User: The target is the divalent cation tolerance protein from Cohaesibacter.

Target sequence: MDNKFDAECLFVYGTCPDAEVGKAIARALLDARLVACVNLLPGMISLFRWDGKVEEAAEVAFIAKTSKSRMPAVKALFEKHHPYEEPALIALPVADGLPGFLSWVISETADPSPDAG

Starting antibody Fv, numbered sequentially along each chain: VH: DVQLQESGPSLVKPSQTLSLTCSVTGDLKGINYLSWIRKFPGNRLEYMGFVKRSGKIFYNPSLKSRISITRDTSKNQYYLDLNSVTTEDTATYYCANDNKEYWGQGTLVTVSA VL: DIVLTQSPATLSVTPGNSVSLSCRASQSVVRLLHWYQQKSHESPRLLIKYATNLVSGIPSRFSGSGSGTDFTLSINSVETEDFGMYFCQQLGGTSETFGGGTKLEIK

Predicted complex (target, then binder):
């Protein structure tokens, strides 16, 4: 099996204040072909320290799959369109996966073929 | 839908501060950051900077020493200050939302002695 | 900064003919490029977002193509209402720069 696709794929985790923000960001990323897919998982309770206090918020988990080469643009677009000052977004390397799925992630985030005339 | 409208003086003297307001009405959820753009005589557009809903800012480096972009969330207003203007700052000034679907009508500011 | 070069500066066309407008970026913006139309005394109007996505309400005779550094706006069968300025804008960097524009005028 070609492990090259594993090395090129990223699992991207972030948080959104609600599903509407999550959908808007997801659509922008998908429209720009910066991610292959996005999952929005509601029902998350976030607990975090902010300005010396532990805060609690209901949030939506944001999960995307993409390629390494797209991550700089993913970060820029996510941050710019996100309502928070310092939004959470991290990338995890893919250690293994179904080859057809990983290949699809790379294919969906690749530049269009020059001969796609 | 979001409506944006620029307001401020149409004439500013050299060395003074140009101050403009962008008033936003309608569905404010369509604004994650607000941008200022200007169009010079001769149809050149220049991106000036933005402010996010959080208050985080970006300024075009060519303007960084002279520009200030601020907001008042209670009034849904955004402000542009450009210090020490010269005749080269004569332009039509626009505000626009983050995806640029909505622009104000633009306001022409002439810098003249 | 990312520089966008639009060509030609002026394009004369007879209504009914088709045209293509070029925008070239000094470095890759992936697909983070928008196209605008601006008519005299009007604000810019978003036509195409993310290189290829036609904005709702824009006539289907407009289309966008390209990625990376080379982008094209195509207008199939130009109509008299299409004359005006066309700008590209990149959103790949923190600074959102514009191209110098192409003026589309009647031949």
């Amino acid at each position: 099996m070609d492990n090259k696709f594993d090395a090129e794929c990223l699992f991207v985790y972030g948080t959104c204040p609600d599903a509407e923000v999550g959908k808007a960001i997801a659509r922008a990323l998908l429209d720009a072909r910066l991610v292959a897919c996005v999952n929005l998982l509601p029902g998350m309770i976030s607990l975090f320290r902010w300005d010396g206090k532990v805060e609690e918020a209901a949030e939506v988990a944001f999960i995307a799959k993409t390629s390494k080469s797209r991550m700089p643009a993913v970060k820029a677009l996510f941050e710019k369109h996100h309502p928070y000052e310092e939004p959470a977004l991290i990338a995890l390397p893919v250690a293994d996966g179904l080859p057809g799925f990983l290949s699809w992630v790379i294919s969906e985030t690749a530049d269009p073929s020059p001969d796609a005339g | 839908d979001v409506q944006l409208q620029e307001s401020g003086p149409s004439l500013v003297k050299p060395s003074q501060t140009l101050s403009l307001t962008c008033s936003v009405t309608g569905d404010l959820k369509g604004i994650n950051y607000l941008s200022w753009i200007r169009k010079f005589p001769g149809n050149r557009l220049e991106y000036m900077g933005f402010v996010k809903r959080s208050g985080k800012i970006f300024y075009n480096p060519s303007l960084k020493s002279r520009i200030s972009i601020t907001r008042d969330t209670s009034k849904n207003q955004y402000y542009l200050d450009l210090n020490s203007v010269t005749t080269e700052d004569t332009a039509t000034y626009y505000c626009a939302n983050d995806n640029k679907e909505y622009w104000g009508q633009g306001t022409l500011v002439t810098v003249s002695a | 900064d990312i520089v966008l070069t639009q060509s030609p500066a002026t394009l004369s066309v007879t209504p009914g003919n088709s045209v293509s407008l070029s925008c070239r970026a000094s470095q890759s913006v992936v697909r983070l490029l928008h196209w605008y139309q601006q008519k005299s005394h009007e604000s810019p109007r978003l036509l195409i977002k993310y290189a290829t996505n036609l904005v709702s309400g824009i006539p289907s005779r407009f289309s966008g193509s390209g990625s990376g550094t080379d982008f094209t706006l195509s207008i199939n069968s130009v109509e008299t209402e299409d004359f005006g300025m066309y700008f590209c804008q990149q959103l790949g960097g923190t600074s959102e720069t514009f191209g110098g524009g192409t003026k589309l005028e009647i031949k």

Reply: All structures and outcomes described here are a model's predictions, and none has been verified by measurement.

User: What does heavy-chain Lys56→Thr do?

Reply: Predicted binding is reduced. In CDR-H2, the lysine forms salt bridges with the target's Glu79 and Glu86 and lies against Glu85. With threonine, the model cannot place the antibody reliably, so there are no new contacts to compare. A short, polar side chain may offer too little to this stretch of the target, either in charge or in nonpolar surface.

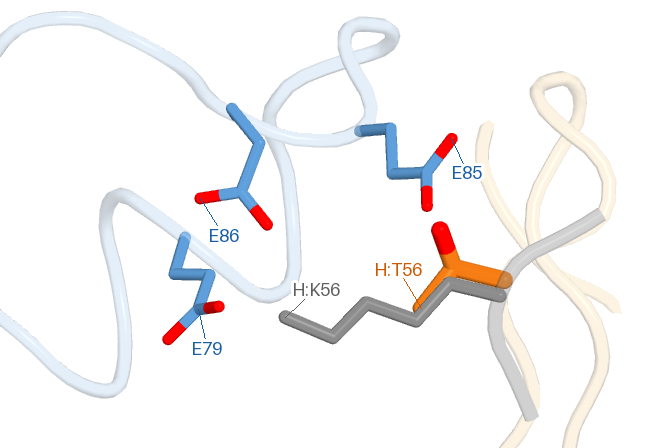
Heavy-chain Lys56→Thr near target Glu79, Glu85 and Glu86, with the old side chain in gray, the new one in orange and target residues in blue. Here and below, any dashes link polar atoms that lie close in one sampled model; the text follows the consensus of the predictions, so the two can differ.

User: What about heavy-chain Asn32→Leu?

Reply: This substitution is predicted to be neutral. The CDR-H1 asparagine rests against the target's His81 and hydrogen-bonds to its backbone. Leucine cannot make that bond, but it stays against His81 and also reaches Ala24, so added nonpolar contact may offset the loss. The starting design remains the template.

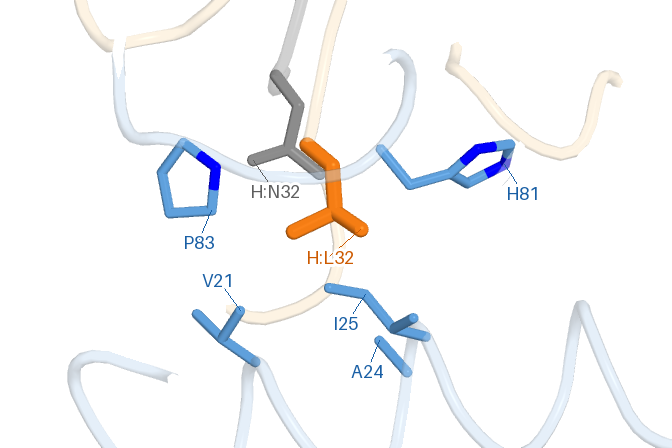
Heavy-chain Asn32→Leu with target Ala24, His81 and nearby residues.

User: And next door, heavy-chain Tyr33→Lys?

Reply: The variant is predicted to bind far worse. This CDR-H1 tyrosine lies against the target's Lys80, and without it no dependable binding arrangement emerges. An aromatic ring is a good partner for a lysine side chain, whereas another lysine probably removes that surface and brings positive charges together.

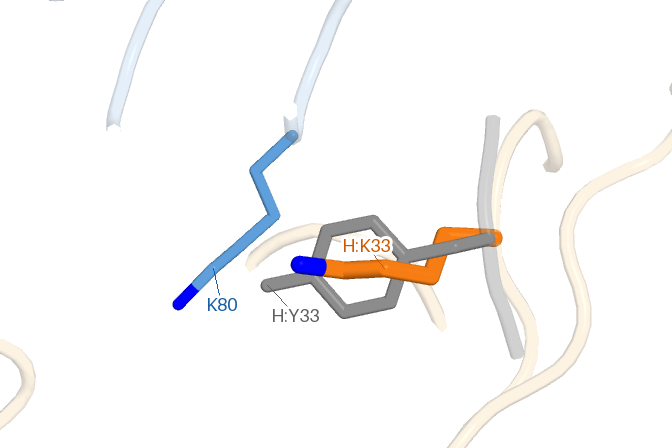
Heavy-chain Tyr33→Lys, overlaid on the template's pose, with target Lys80.

User: How does light-chain Val30→Asp fare?

Reply: Predicted binding is improved. In CDR-L1, valine touches the target's Leu34 and Arg70. Aspartate gives up Leu34, but sits against Arg70 and Ala73 and forms a salt bridge with Arg70. Supplying an opposite charge for that arginine is the likely benefit. Nearby, light-chain Arg31 trades its close fit against target Ala32 and Arg33 for a hydrogen bond to the Arg33 backbone. This variant becomes the template.

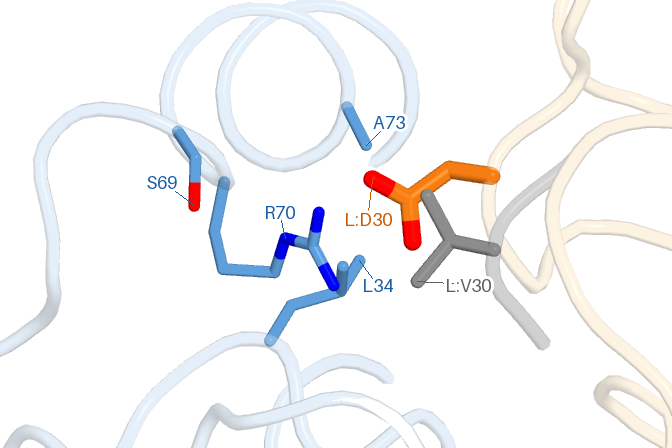
Light-chain Val30→Asp with target Leu34, Ser69, Arg70 and Ala73.

User: What happens with light-chain Gly92→Ser?

Reply: Predicted binding is unchanged. The CDR-L3 glycine only grazes the target's Ala76, and serine is similarly marginal, brushing Ala76 and Lys80. It seems too small to add a useful contact, and the template keeps glycine.

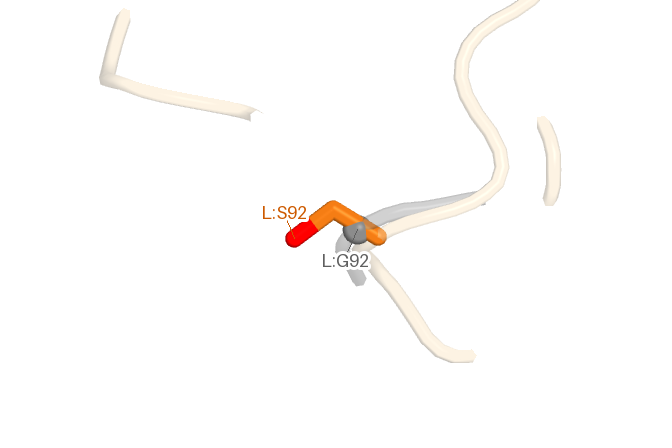
Light-chain Gly92→Ser, with no target residue near enough to be drawn.

User: What is the effect of light-chain Leu32→Tyr?

Reply: It is predicted to be strongly deleterious. The CDR-L1 leucine fits against Ala73 and Leu77, a nonpolar patch on a target helix. With tyrosine, the model finds no convincing complex. The longer, rigid ring may not fit there, and its hydroxyl may lack a partner.

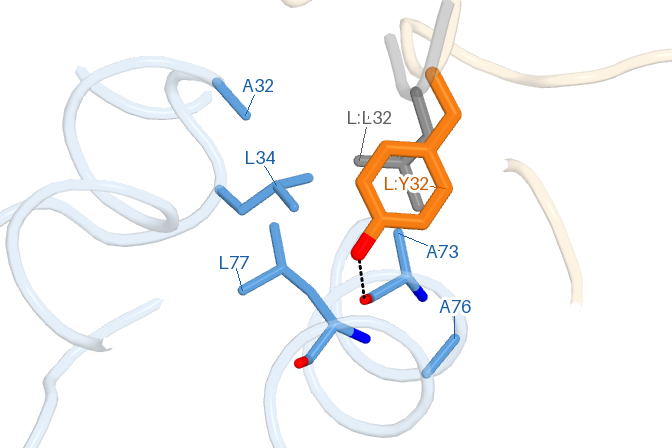
Light-chain Leu32→Tyr with target Ala73, Leu77 and nearby residues.

User: What about light-chain Asp30→Pro?

Reply: This is predicted to weaken binding greatly. Proline still touches the target's Arg70, but loses the aspartate's salt bridge to it and the contact with Ala73. The antibody also shifts, and heavy-chain Arg53 and Ser54 lose contacts with target Pro83 and Tyr84. Since valine is also uncharged, the missing charge is probably only part of the cost; proline's constrained backbone may also distort CDR-L1.

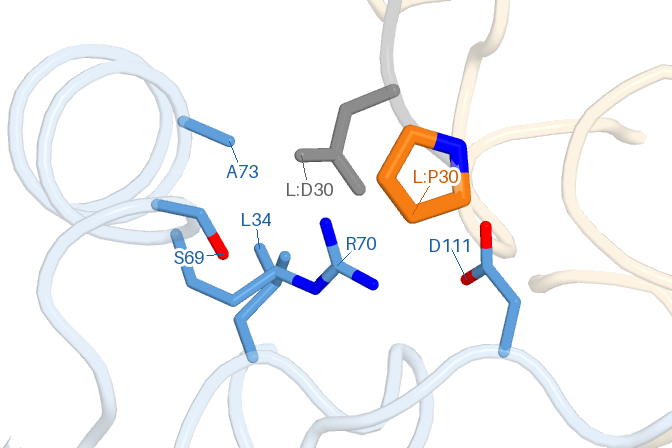
Light-chain Asp30→Pro with target Leu34, Arg70, Ala73 and nearby residues.

User: And light-chain Arg31→Tyr?

Reply: By the model, binding is about as likely as before. This CDR-L1 arginine forms a salt bridge with the target's Asp111 and hydrogen-bonds to the backbone of Arg33, Thr109 and Ala110, but it also sits close to the like charges of Arg33 and Arg70. Tyrosine instead lies against Ala32, Arg33 and Pro112 and hydrogen-bonds to Arg33. Less repulsion and the new ring contacts plausibly balance the lost polar bonds. The template retains arginine.

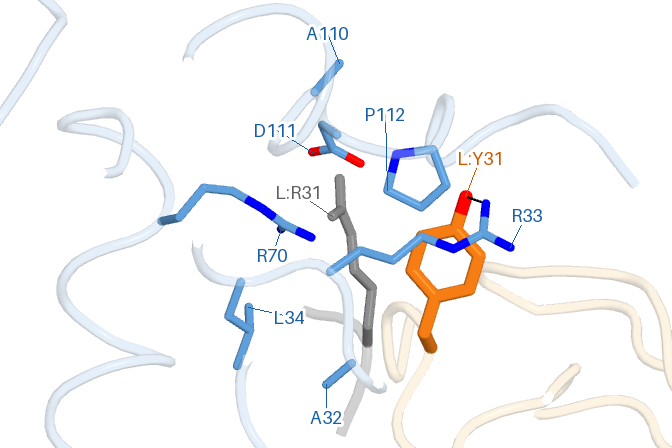
Light-chain Arg31→Tyr with target Ala32, Arg33, Arg70, Asp111, Pro112 and nearby residues.

User: How does light-chain Leu32→Phe compare with the template?

Reply: It is much less likely to bind, by the model. As with tyrosine, leucine's fit against target Ala73 and Leu77 gives way to a complex that cannot be placed with confidence. Phenylalanine has no hydroxyl, so the shared problem appears to be the size and shape of the ring.

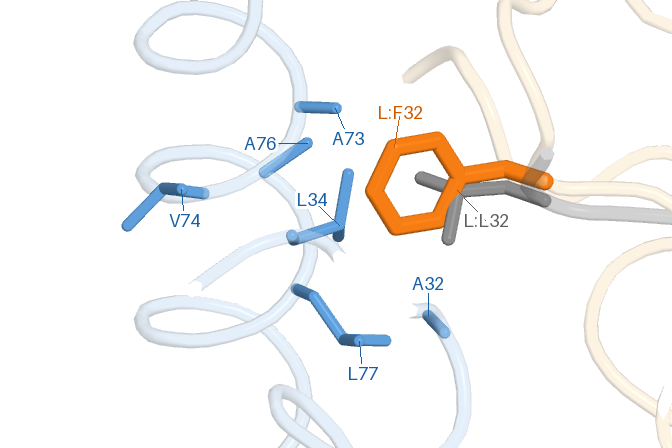
Light-chain Leu32→Phe, overlaid on the template's pose, with target Ala73, Leu77 and nearby residues.

User: What does light-chain Tyr50→Thr do?

Reply: The variant is predicted to bind worse. In CDR-L2, the tyrosine spans the target's Ala28, Asp31, Ala32 and Leu77, while threonine reaches only Ala32. A broad ring can cover a helix face made of small side chains, and threonine probably leaves too much of it bare.

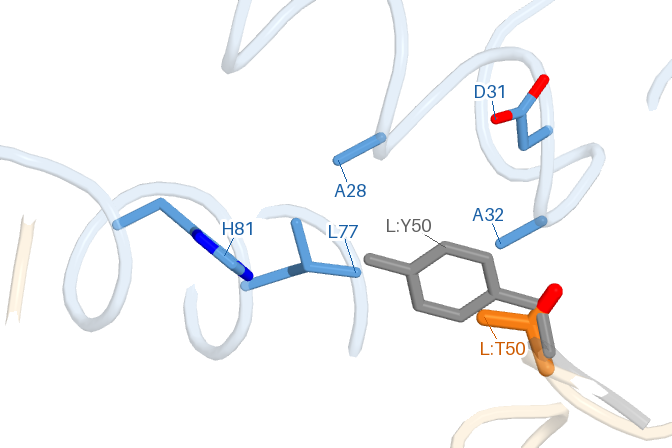
Light-chain Tyr50→Thr with target Ala28, Asp31, Ala32, Leu77 and His81.

User: What about heavy-chain Lys52→Tyr?

Reply: Predicted binding stays about the same. The CDR-H2 lysine donates hydrogen bonds to the target backbone at Glu79, His82 and Tyr84, where a helix runs into a loop. Tyrosine bonds to the His81 backbone and lies along His81, His82 and Pro83. Meanwhile, heavy-chain Lys56 takes over the backbone bonds to Glu79 and His82, which may cushion the change, and heavy-chain Asn32 loses its hold on His81. The template keeps Lys52.

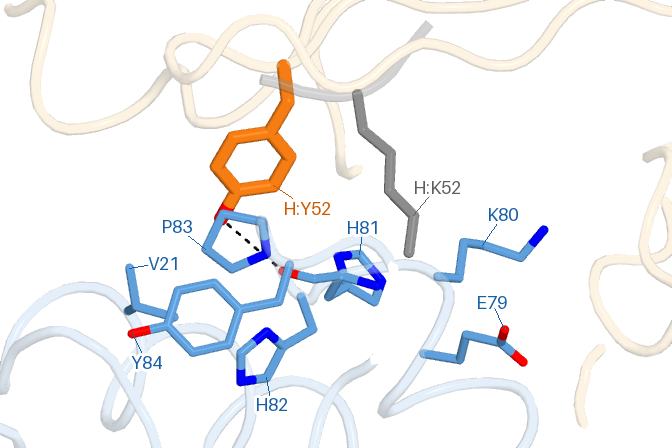
Heavy-chain Lys52→Tyr with target Val21 and the stretch from Glu79 to Tyr84.

User: And heavy-chain Lys56→Ile?

Reply: This substitution is predicted to strengthen binding. In the current template, the lysine forms a salt bridge with target Glu79, touches Glu85 and hydrogen-bonds to its backbone. Isoleucine gives up the polar bonds and nestles against Tyr84 and Glu85, while heavy-chain Lys52 gains a bond to the backbone of target Lys80.

Positive charge is therefore dispensable here despite the acidic neighbors. Isoleucine's larger nonpolar surface may supply what threonine could not, although the two were tested on different templates. Ile56 joins light-chain Asp30 in the template.

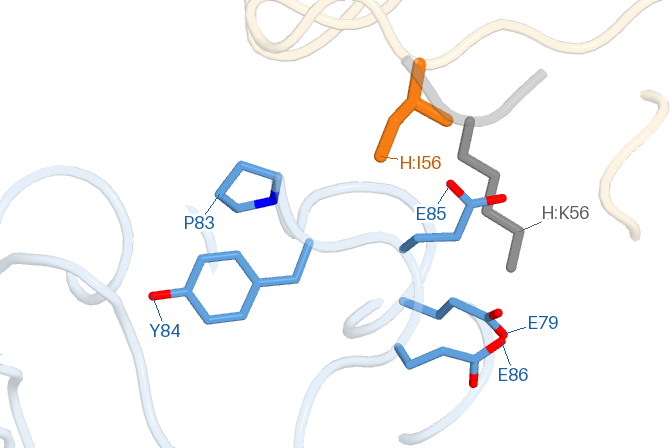
Heavy-chain Lys56→Ile with target Glu79, Pro83, Tyr84, Glu85 and Glu86.

User: What happens with light-chain Glu96→Ser?

Reply: Predicted binding is sharply reduced. The CDR-L3 glutamate forms a salt bridge with the target's Lys80, whereas serine makes no lasting contact with the target. Heavy-chain Asn32 also lets go of His81, and heavy-chain Lys52 no longer rests against Lys80. The wider loss suggests that pairing the charge of Lys80 helps to steady this whole region.

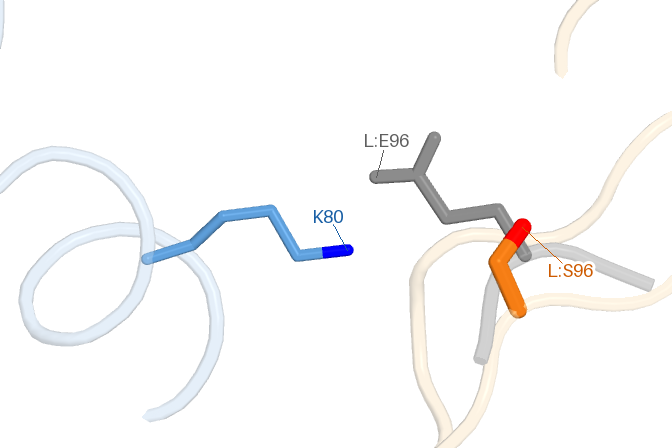
Light-chain Glu96→Ser with target Lys80.

User: What is the effect of light-chain Tyr50→Phe?

Reply: It is predicted to be neutral. In this template the tyrosine lies against target Asp31 and Ala32, and phenylalanine does the same, with no changes elsewhere. The hydroxyl appears to contribute little. Tyrosine stays in the template.

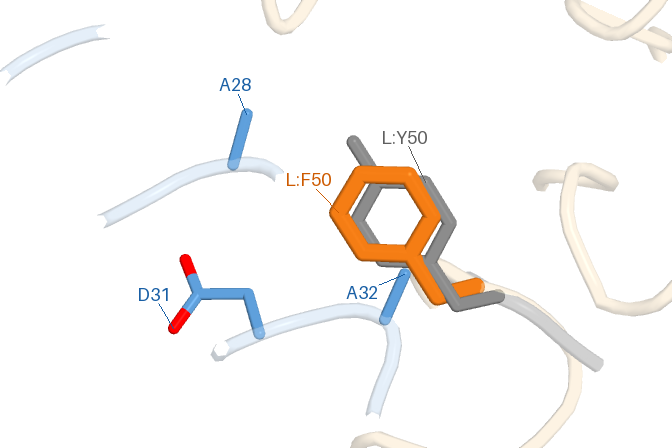
Light-chain Tyr50→Phe with target Ala28, Asp31 and Ala32.

User: And light-chain Tyr50→Arg?

Reply: The variant is less likely to bind, by the model. Arginine still touches target Asp31 and Ala32, but forms no salt bridge with Asp31. That aspartate also loses its salt bridge to light-chain Lys49 and its backbone hydrogen bond to light-chain Asn53. Taken with threonine and phenylalanine, this suggests that the position suits an aromatic ring, and that an extra positive charge can disturb existing pairings.

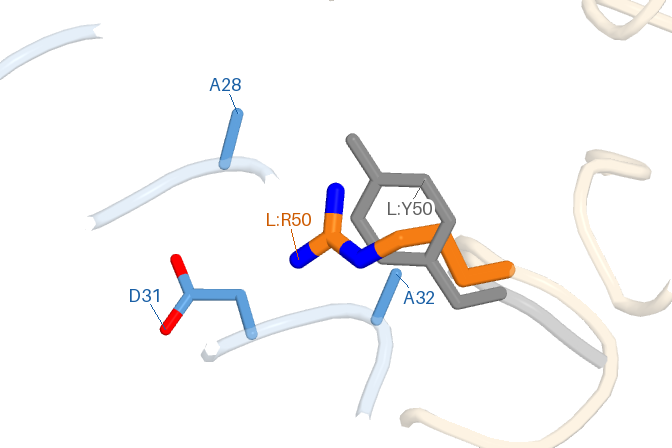
Light-chain Tyr50→Arg with target Ala28, Asp31 and Ala32.

User: How does light-chain Gly92→Phe fare?

Reply: It is predicted to be beneficial. Where glycine hardly meets the target's Ala76, phenylalanine settles against Pro72, Ala73 and Ala76, and no contacts are lost elsewhere. The ring probably covers a nonpolar helix surface that glycine and serine are too small to use. This variant becomes the template.

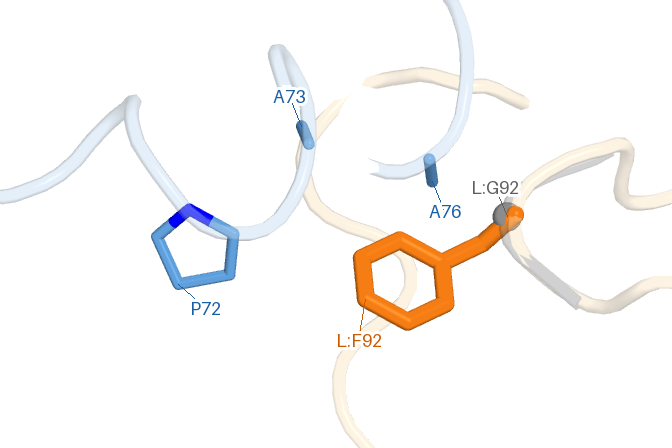
Light-chain Gly92→Phe with target Pro72, Ala73 and Ala76.

User: What does heavy-chain Asn32→Leu do on this template?

Reply: Predicted binding is again unchanged. Asparagine now hydrogen-bonds to target His81 itself rather than to its backbone. Leucine loses that bond, stays against His81 and adds Ala24, while heavy-chain Asp98 loses contact with His81 and light-chain Leu32 with target Leu77. The gains and losses seem to cancel, and asparagine is retained.

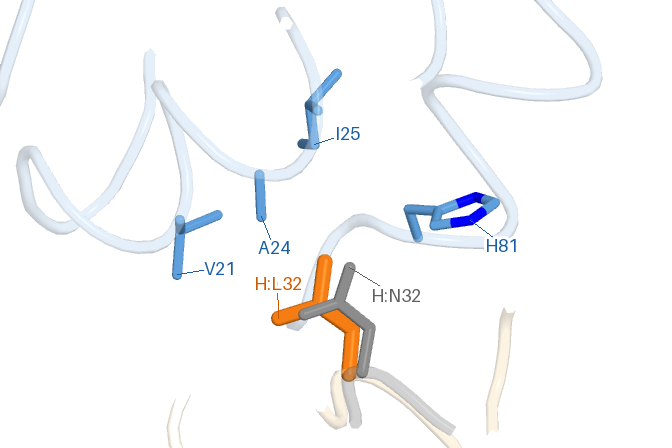
Heavy-chain Asn32→Leu with target Val21, Ala24, Ile25 and His81.

User: Which design is best overall?

Reply: The best carries heavy-chain Lys56→Ile with light-chain Val30→Asp and Gly92→Phe. It is predicted to bind far better than the starting design, and its interface is modelled with confidence.

Its sequence is: VH: DVQLQESGPSLVKPSQTLSLTCSVTGDLKGINYLSWIRKFPGNRLEYMGFVKRSGIIFYNPSLKSRISITRDTSKNQYYLDLNSVTTEDTATYYCANDNKEYWGQGTLVTVSA VL: DIVLTQSPATLSVTPGNSVSLSCRASQSVDRLLHWYQQKSHESPRLLIKYATNLVSGIPSRFSGSGSGTDFTLSINSVETEDFGMYFCQQLFGTSETFGGGTKLEIK

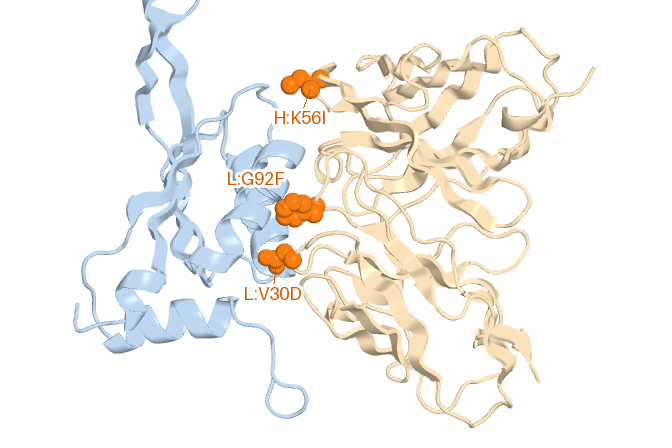
The whole final complex, with the target in pale blue, the antibody in pale orange and the side chains that differ from the start as orange spheres.

User: What does this target want from a binder?

Reply: The predictions favor an interface built around the target's Lys80, with an acid at light-chain 96 to pair with it and an aromatic ring at heavy-chain 33 to lie against it. They also favor an acid at light-chain 30, facing target Arg70.

Nonpolar contacts need the appropriate shape. The model prefers leucine at light-chain 32 against target Ala73 and Leu77, phenylalanine at light-chain 92 over Pro72, Ala73 and Ala76, and tyrosine or phenylalanine at light-chain 50 against Asp31 and Ala32. At heavy-chain 56, it favors isoleucine against target Tyr84 and Glu85. There is more freedom at heavy-chain 32 and 52 and light-chain 31, where the replacements tried exchange contacts with little predicted effect.

The predictions argue against rings at light-chain 32, proline at light-chain 30 and lysine at heavy-chain 33. They also disfavor short polar side chains at heavy-chain 56 and light-chain 50 and 96, and arginine at light-chain 50, even with a target aspartate close by.